# Building an Antibody Against a Bacterial NAD-Binding Domain

The starting antibody lays both of its variable chains across one face of the target, a bacterial D-isomer specific 2-hydroxyacid dehydrogenase NAD-binding domain-containing protein. The structures and effects described here were all computed from modelled interfaces; none was measured by experiment.

Target sequence: MYINKDIDYIKYLKDKEIVIFGAGHIGKKGYARLKGFGYCVIAFCDNDEKKQEQVLFGLKIISVEELKKLNNDQIVIILCSNYEREIRYQLYDQNIYNFISISQIDFGGGKNITMNNILHFSRNWVSLEER

Starting design, heavy chain then light chain: VH: EVQLVESGGGLVKPGGSLKLSCAASGFTFRGSSLSWVRQTPEKRLEWVAMIIPTLDTTYYPDSVKGRFTISRDNAKNTLYLQMSSLRSEDTAMYYCARVGQASSGTYWGQGTLVTVSA VL: DIQMTQSPASQSASLGESVTITCLASQTISFALAWYQQKPGKSPQLLIYAASILDDGVPSRFSGSGSGTKFSFKISSLQAEDFVSYYCQQTLNWPSTFGGGTKLEIK

Residues are numbered sequentially along each chain. On the heavy chain, CDR-H1 sits by target Asn72 to Gln74, CDR-H2 lies over target Ile42, Ala43 and Lys60, and CDR-H3 reaches target Asp15, Gly38 and Tyr39. On the light chain, CDR-L1 follows target Gly36 and Phe37, Ile53 packs against target Ile10 and Lys11, and Asp55 forms a salt bridge with target Lys14.

Each round is tested against the current lead, the best design so far.

## CDR-H1 and the tip of CDR-H3

Q: Heavy-chain Gly31, in CDR-H1, has no side chain and only grazes target Glu17, Asn72 and Gln74. True or false: with G31V, the binder is predicted to bind less well than the current lead.

A: False; it is predicted to bind better, and G31V is carried forward. Val31 packs against target Glu17, Leu70, Gln74 and Ile75. The likely reason is that a small hydrophobic side chain suits Leu70 and Ile75, even though neighbouring heavy-chain Ser33 loses its hydrogen bonds to target Glu17.

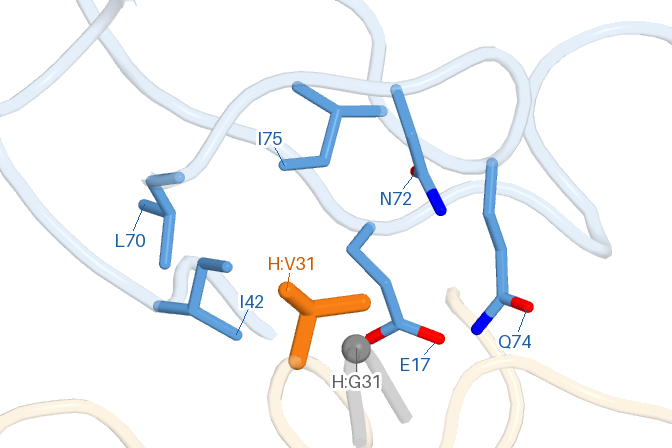
Heavy-chain G31V near target Glu17, Ile42, Leu70, Asn72, Gln74 and Ile75, with the old side chain in gray, the new one in orange and the target's residues in blue. Dashes in these pictures mark polar contacts in a single prediction; the text goes by what most predictions agree on, which may be fewer bonds.

Q: Three heavy-chain substitutions arrive together: S32Y, G100W and S103V. Ser32 hydrogen-bonds to target Gln74, Gly100 skims target Lys14 and Cys40, and Ser103 hydrogen-bonds to the backbone of target Gly38. Is the set predicted to be harmful or helpful?

A: Harmful, by a wide margin in the model, so the lead is unchanged. Tyr32 gains contacts with target Asp15 and Glu17, but Trp100 still finds little to hold and Val103 loses its grip on the target. Valine has no hydroxyl to replace serine's side-chain hydrogen bond, which may contribute; the shares cannot be separated.

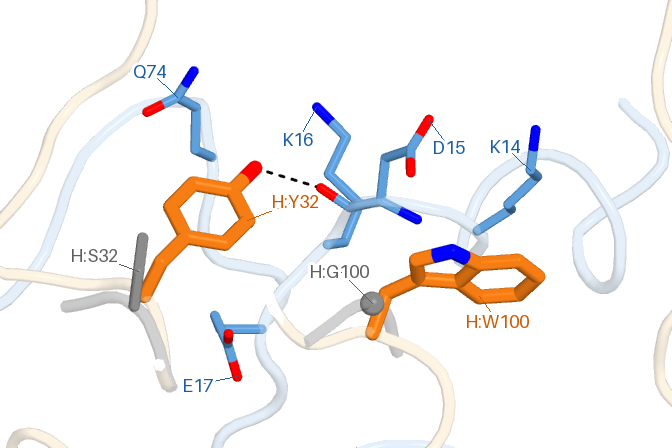
Heavy-chain S32Y and G100W near target Lys14, Asp15, Lys16, Glu17 and Gln74.

## CDR-L1 and CDR-L3

Q: On the light chain, A32L and L92Y are made together. Ala32 shares a backbone hydrogen bond with target Gly36, and Leu92 packs on target Lys35. Is the binder predicted to be improved?

A: It appears not; predicted binding worsens greatly, and neither substitution is kept. The model finds no reliable placement for this variant, so its new contacts cannot be read. Both side chains are larger than those they replace, and crowding is a possible cause.

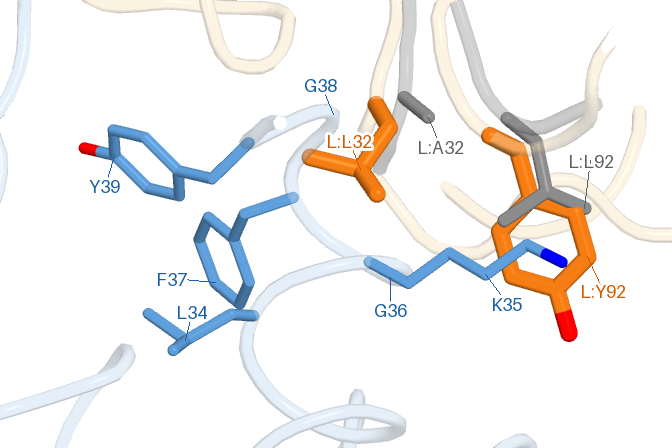
Light-chain A32L and L92Y, laid onto the earlier design's pose, near target Leu34, Lys35, Gly36, Phe37, Gly38 and Tyr39.

## CDR-H1, CDR-H2 and CDR-H3

Q: Heavy-chain Thr28 packs on target Asn72 and hydrogen-bonds to it, while its backbone hydrogen-bonds to target Gln74. Gly100 only brushes target Lys14 and Cys40. I'm curious whether T28L with G100W is predicted to leave the target bound more firmly than the current lead does.

A: No, less firmly, according to the model, and the lead stays put. Leu28 keeps the packing and the backbone hydrogen bond but loses the side-chain one, which leucine cannot make. Trp100 again makes only slight contact, now with target Lys14 and Glu17. The loss of threonine's hydrogen bond probably matters, though the pair was not split.

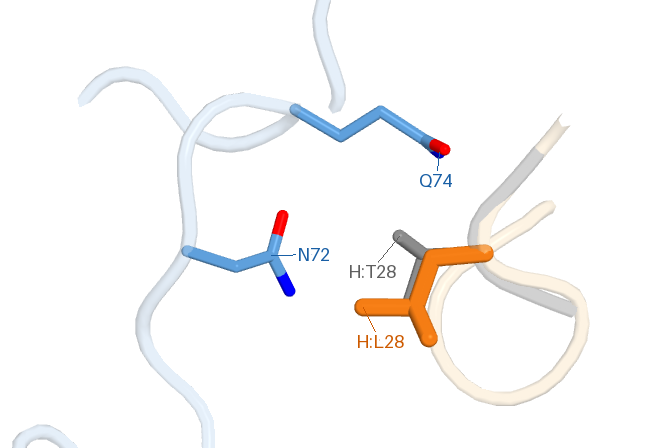
Heavy-chain T28L near target Asn72 and Gln74.

Q: Heavy-chain Thr54 packs on target Leu70, and Ala102 lightly touches target Phe37, Gly38 and Tyr39. Tell me whether T54V with A102L is predicted to leave the binder better or worse than the current lead.

A: Better, in the model's view, and both substitutions join the lead. Val54 packs on target Ala43, Lys60 and Leu70, while Leu102 packs on Gly38 and Tyr39. More hydrophobic surface in contact likely helps, outweighing light-chain contacts lost at target Gly36. Which substitution matters more is unknown.

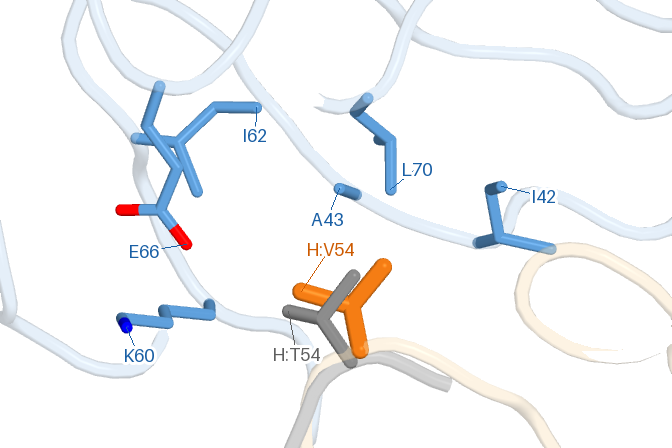
Heavy-chain T54V near target Ile42, Ala43, Lys60, Ile62, Glu66 and Leu70.

## The outer edge of CDR-L3

Q: Light-chain Trp94 has no steady contact with the target. Does W94D sacrifice predicted binding strength?

A: No, predicted strength is preserved, at about the same level. The lead keeps Trp94. Asp94 makes no steady contact either, so the side chain here seems to have little to do with the target.

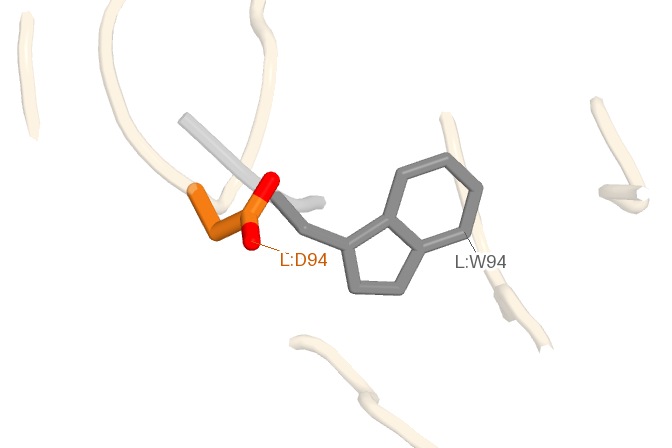
Light-chain W94D, with no target residue close enough to be drawn.

## CDR-H1, CDR-H2 and CDR-L2

Q: Heavy-chain Val31 packs on target Leu70, Gln74 and Ile75, and Ser32 hydrogen-bonds to target Gln74. True or false: with V31H and S32H, the binder is predicted to bind less well than the current lead.

A: True, it is predicted to bind far less well, and the lead stands. His31 gains hydrogen bonds to target Asn72 and the backbone of Leu70 but gives up Gln74 and Ile75. His32 keeps its hydrogen bond and adds packing on Glu17 and Gln74. A polar ring probably suits the hydrophobic spot at position 31 less well than valine, though the two changes are confounded.

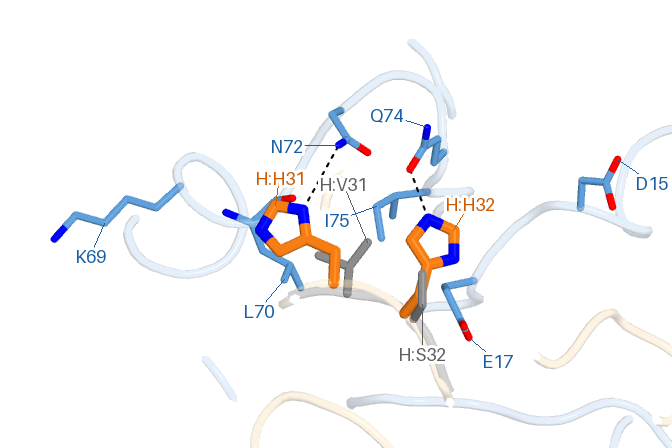
Heavy-chain V31H and S32H near target Asp15, Glu17, Lys69, Leu70, Asn72, Gln74 and Ile75.

Q: Heavy-chain L55S is combined with light-chain I53Y and W94D. Leu55 packs on target Val55, Leu59 and Lys60; Ile53 packs on target Ile10 and Lys11; Trp94 has no steady contact. Is the trio predicted to be harmful or helpful?

A: Neither, apparently; predicted binding is about equal, and the lead is retained. Ser55 trades some packing for a hydrogen bond to the backbone of target Lys60. Tyr53 adds packing on, and a hydrogen bond to, target Asp8. These gains and losses may offset one another.

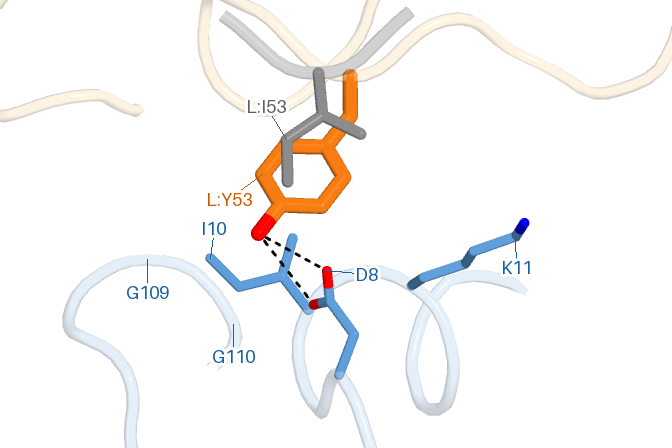
Light-chain I53Y near target Asp8, Ile10, Lys11, Gly109 and Gly110.

Q: Three heavy-chain substitutions come next: F27Y, S32A and V54A. Phe27 grazes target Gln74, Ser32 hydrogen-bonds to Gln74, and Val54 packs on target Ala43, Lys60 and Leu70. Is the binder predicted to be improved?

A: It appears not; the model has binding worsening greatly, and none is carried forward. The whole antibody shifts on the target. Tyr27 packs on Gln74, but Ala32 loses its hydrogen bond and Ala54 touches only Ile42. Alanine's smaller side chain offers less to pack at position 54, a likely part of the loss.

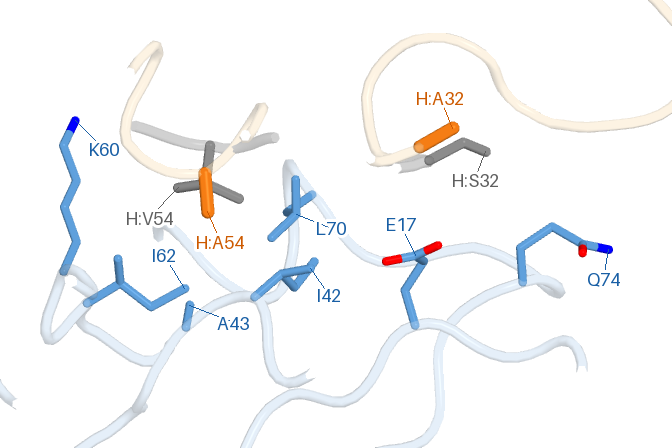
Heavy-chain V54A and S32A near target Glu17, Ile42, Ala43, Lys60, Ile62, Leu70 and Gln74.

## CDR-H3 meets CDR-L3

Q: Heavy-chain Arg98 forms a salt bridge with target Glu17 and hydrogen-bonds to the backbone of target Asp15. Light-chain Leu92 packs on target Gly36 and Phe37. I'd appreciate your insight: is R98N with L92D predicted to hold the target more firmly than the current lead?

A: No, much less firmly, by the model's reckoning, so the lead remains. No dependable bound arrangement emerges, leaving no new contacts to interpret. Asparagine is uncharged and cannot keep the salt bridge, which is one plausible cause.

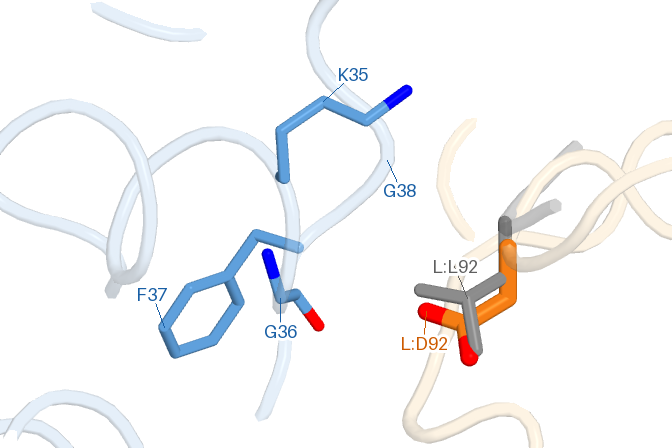
Light-chain L92D, laid onto the earlier design's pose, near target Lys35, Gly36, Phe37 and Gly38.

## The heavy-chain loops and CDR-L2

Q: Heavy-chain T28S, S33L and L102R are made together. Thr28 hydrogen-bonds to target Asn72, Ser33 skims target Glu17, Cys40 and Ile42, and Leu102 packs on target Gly38 and Tyr39. Tell me whether the binder is predicted to be better or worse than the current lead.

A: Neither; predicted binding looks about equal, and the lead is kept. Ser28 preserves the hydrogen bond to Asn72, Leu33 packs on Cys40 and Ile42, and Arg102 still packs on Tyr39 while hydrogen-bonding to the backbone of target Phe37. Serine shares threonine's hydroxyl, which may explain why position 28 tolerates it.

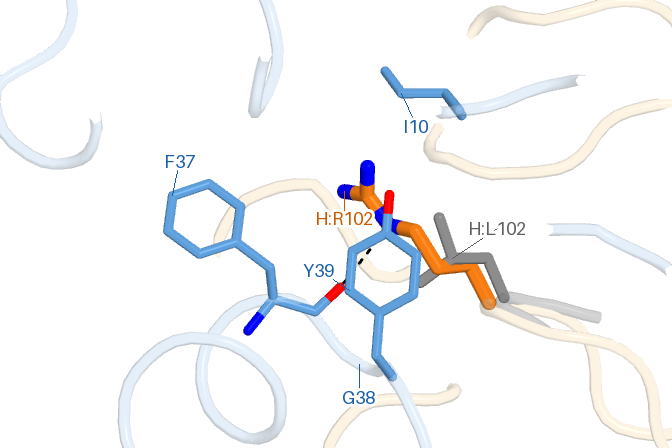
Heavy-chain L102R near target Ile10, Phe37, Gly38 and Tyr39.

Q: Heavy-chain S33V and G100L are paired with light-chain I53Y. Ser33 barely meets target Glu17, Cys40 and Ile42, Gly100 barely meets target Lys14, and Ile53 packs on target Ile10 and Lys11. Does the trio sacrifice predicted binding strength?

A: No, predicted strength improves, and all three enter the lead. Val33 packs on Cys40, Leu100 on Lys14 and Asp15, and Tyr53 on Asp8, Ile10, Lys11 and Lys111, with a hydrogen bond to Asp8. Added side-chain contact probably helps, but no single substitution can claim the gain.

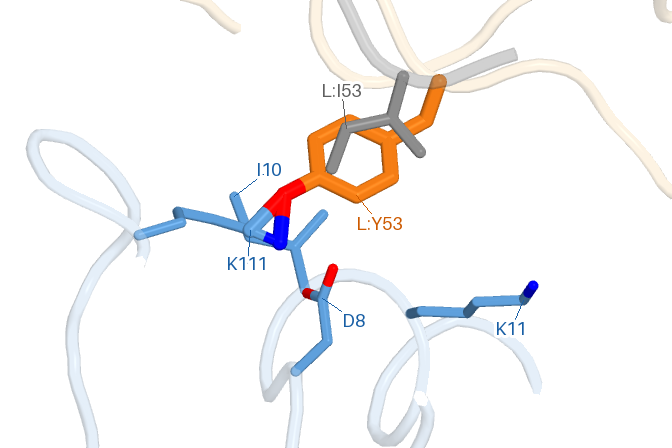
Light-chain I53Y near target Asp8, Ile10, Lys11 and Lys111.

Q: Heavy-chain L55S is joined by light-chain Y53I. Leu55 packs on target Val55, Leu59 and Lys60, and Tyr53 holds target Asp8, Ile10, Lys11 and Lys111. True or false: the binder is now predicted to bind less well than the current lead.

A: False; it is predicted to bind about as well, and the lead is left alone. Ser55 keeps Leu59 and hydrogen-bonds to the backbone of target Gly58, while Ile53 keeps only Ile10 and Lys11. The visible contacts shrink, so they do not explain the even result.

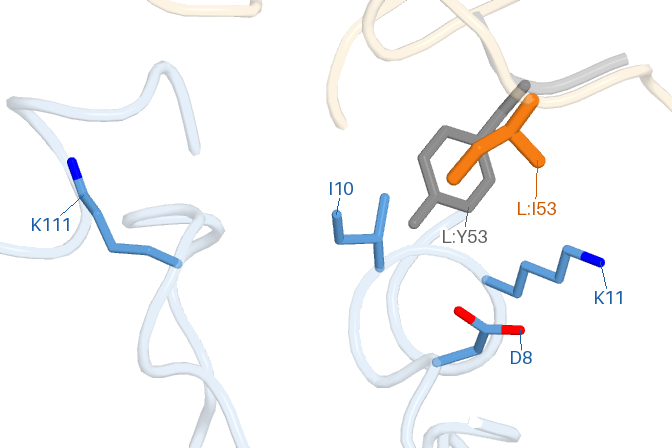
Light-chain Y53I near target Asp8, Ile10, Lys11 and Lys111.

Q: Heavy-chain I52N and Q101A accompany light-chain Y53K. Ile52 packs on target Cys40 and Ile42; Gln101 packs on target Leu13, Lys14 and Tyr39 and hydrogen-bonds to the backbone of Lys16 and Cys40; Tyr53 holds Asp8 and its neighbours. Is the set predicted to be harmful or helpful?

A: Harmful, apparently, with a large predicted loss, and the lead stays as it was. Asn52 keeps Ile42 but drops Cys40, Ala101 retains backbone hydrogen bonds only, and Lys53 barely touches Ile10. Alanine cannot replace glutamine's side-chain hydrogen bonds, a probable contributor among three changes.

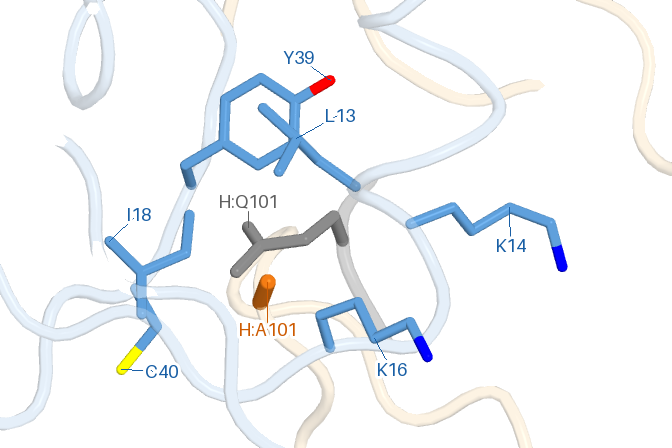
Heavy-chain Q101A near target Leu13, Lys14, Lys16, Ile18, Tyr39 and Cys40.

## The finished interface

The best design overall is the lead from the round that added S33V, G100L and I53Y. It also carries heavy-chain G31V, T54V and A102L, and is predicted to bind far better than the starting design.

Final design, heavy chain then light chain: VH: EVQLVESGGGLVKPGGSLKLSCAASGFTFRVSVLSWVRQTPEKRLEWVAMIIPVLDTTYYPDSVKGRFTISRDNAKNTLYLQMSSLRSEDTAMYYCARVLQLSSGTYWGQGTLVTVSA VL: DIQMTQSPASQSASLGESVTITCLASQTISFALAWYQQKPGKSPQLLIYAASYLDDGVPSRFSGSGSGTKFSFKISSLQAEDFVSYYCQQTLNWPSTFGGGTKLEIK

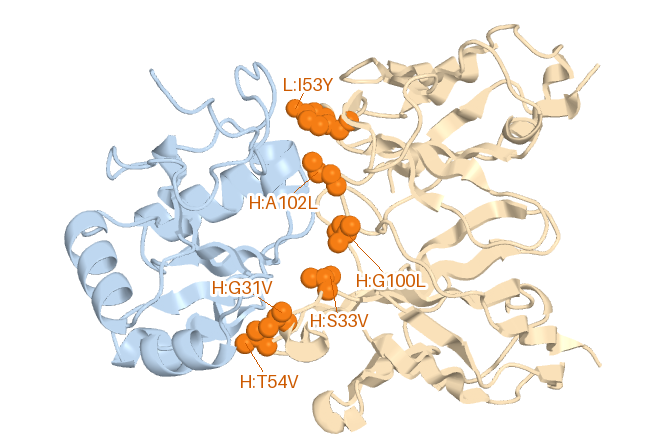
The whole final complex, with the target in pale blue, the binder in pale orange and the side chains that differ from the start as orange spheres.

## What this target wants from a binder

The predictions favor a heavy chain that fills the target's hydrophobic patches. Valine at heavy-chain position 31, against target Leu70 and Ile75, has the clearest support because it was tested alone. Valine at 54 and leucine at 102 arrived as a winning pair, though arginine at 102 was tolerated in a mixed set. Valine at 33 and leucine at 100 came in together with light-chain Tyr53, whose own value remains unsettled.

Polar contacts matter around these patches. The predictions favor a hydroxyl at heavy-chain position 28 for target Asn72, serine at 32 for Gln74, arginine at 98 for Glu17 and glutamine at 101 for the backbone of Lys16 and Cys40. On the light chain, they favor keeping Leu92 near Phe37.

What to avoid is less certain, since most losing changes came in groups: tryptophan at heavy-chain position 100, histidine at 31, alanine at 54, and tyrosine or aspartate at light-chain position 92. Heavy-chain position 55 and light-chain position 94 look more forgiving.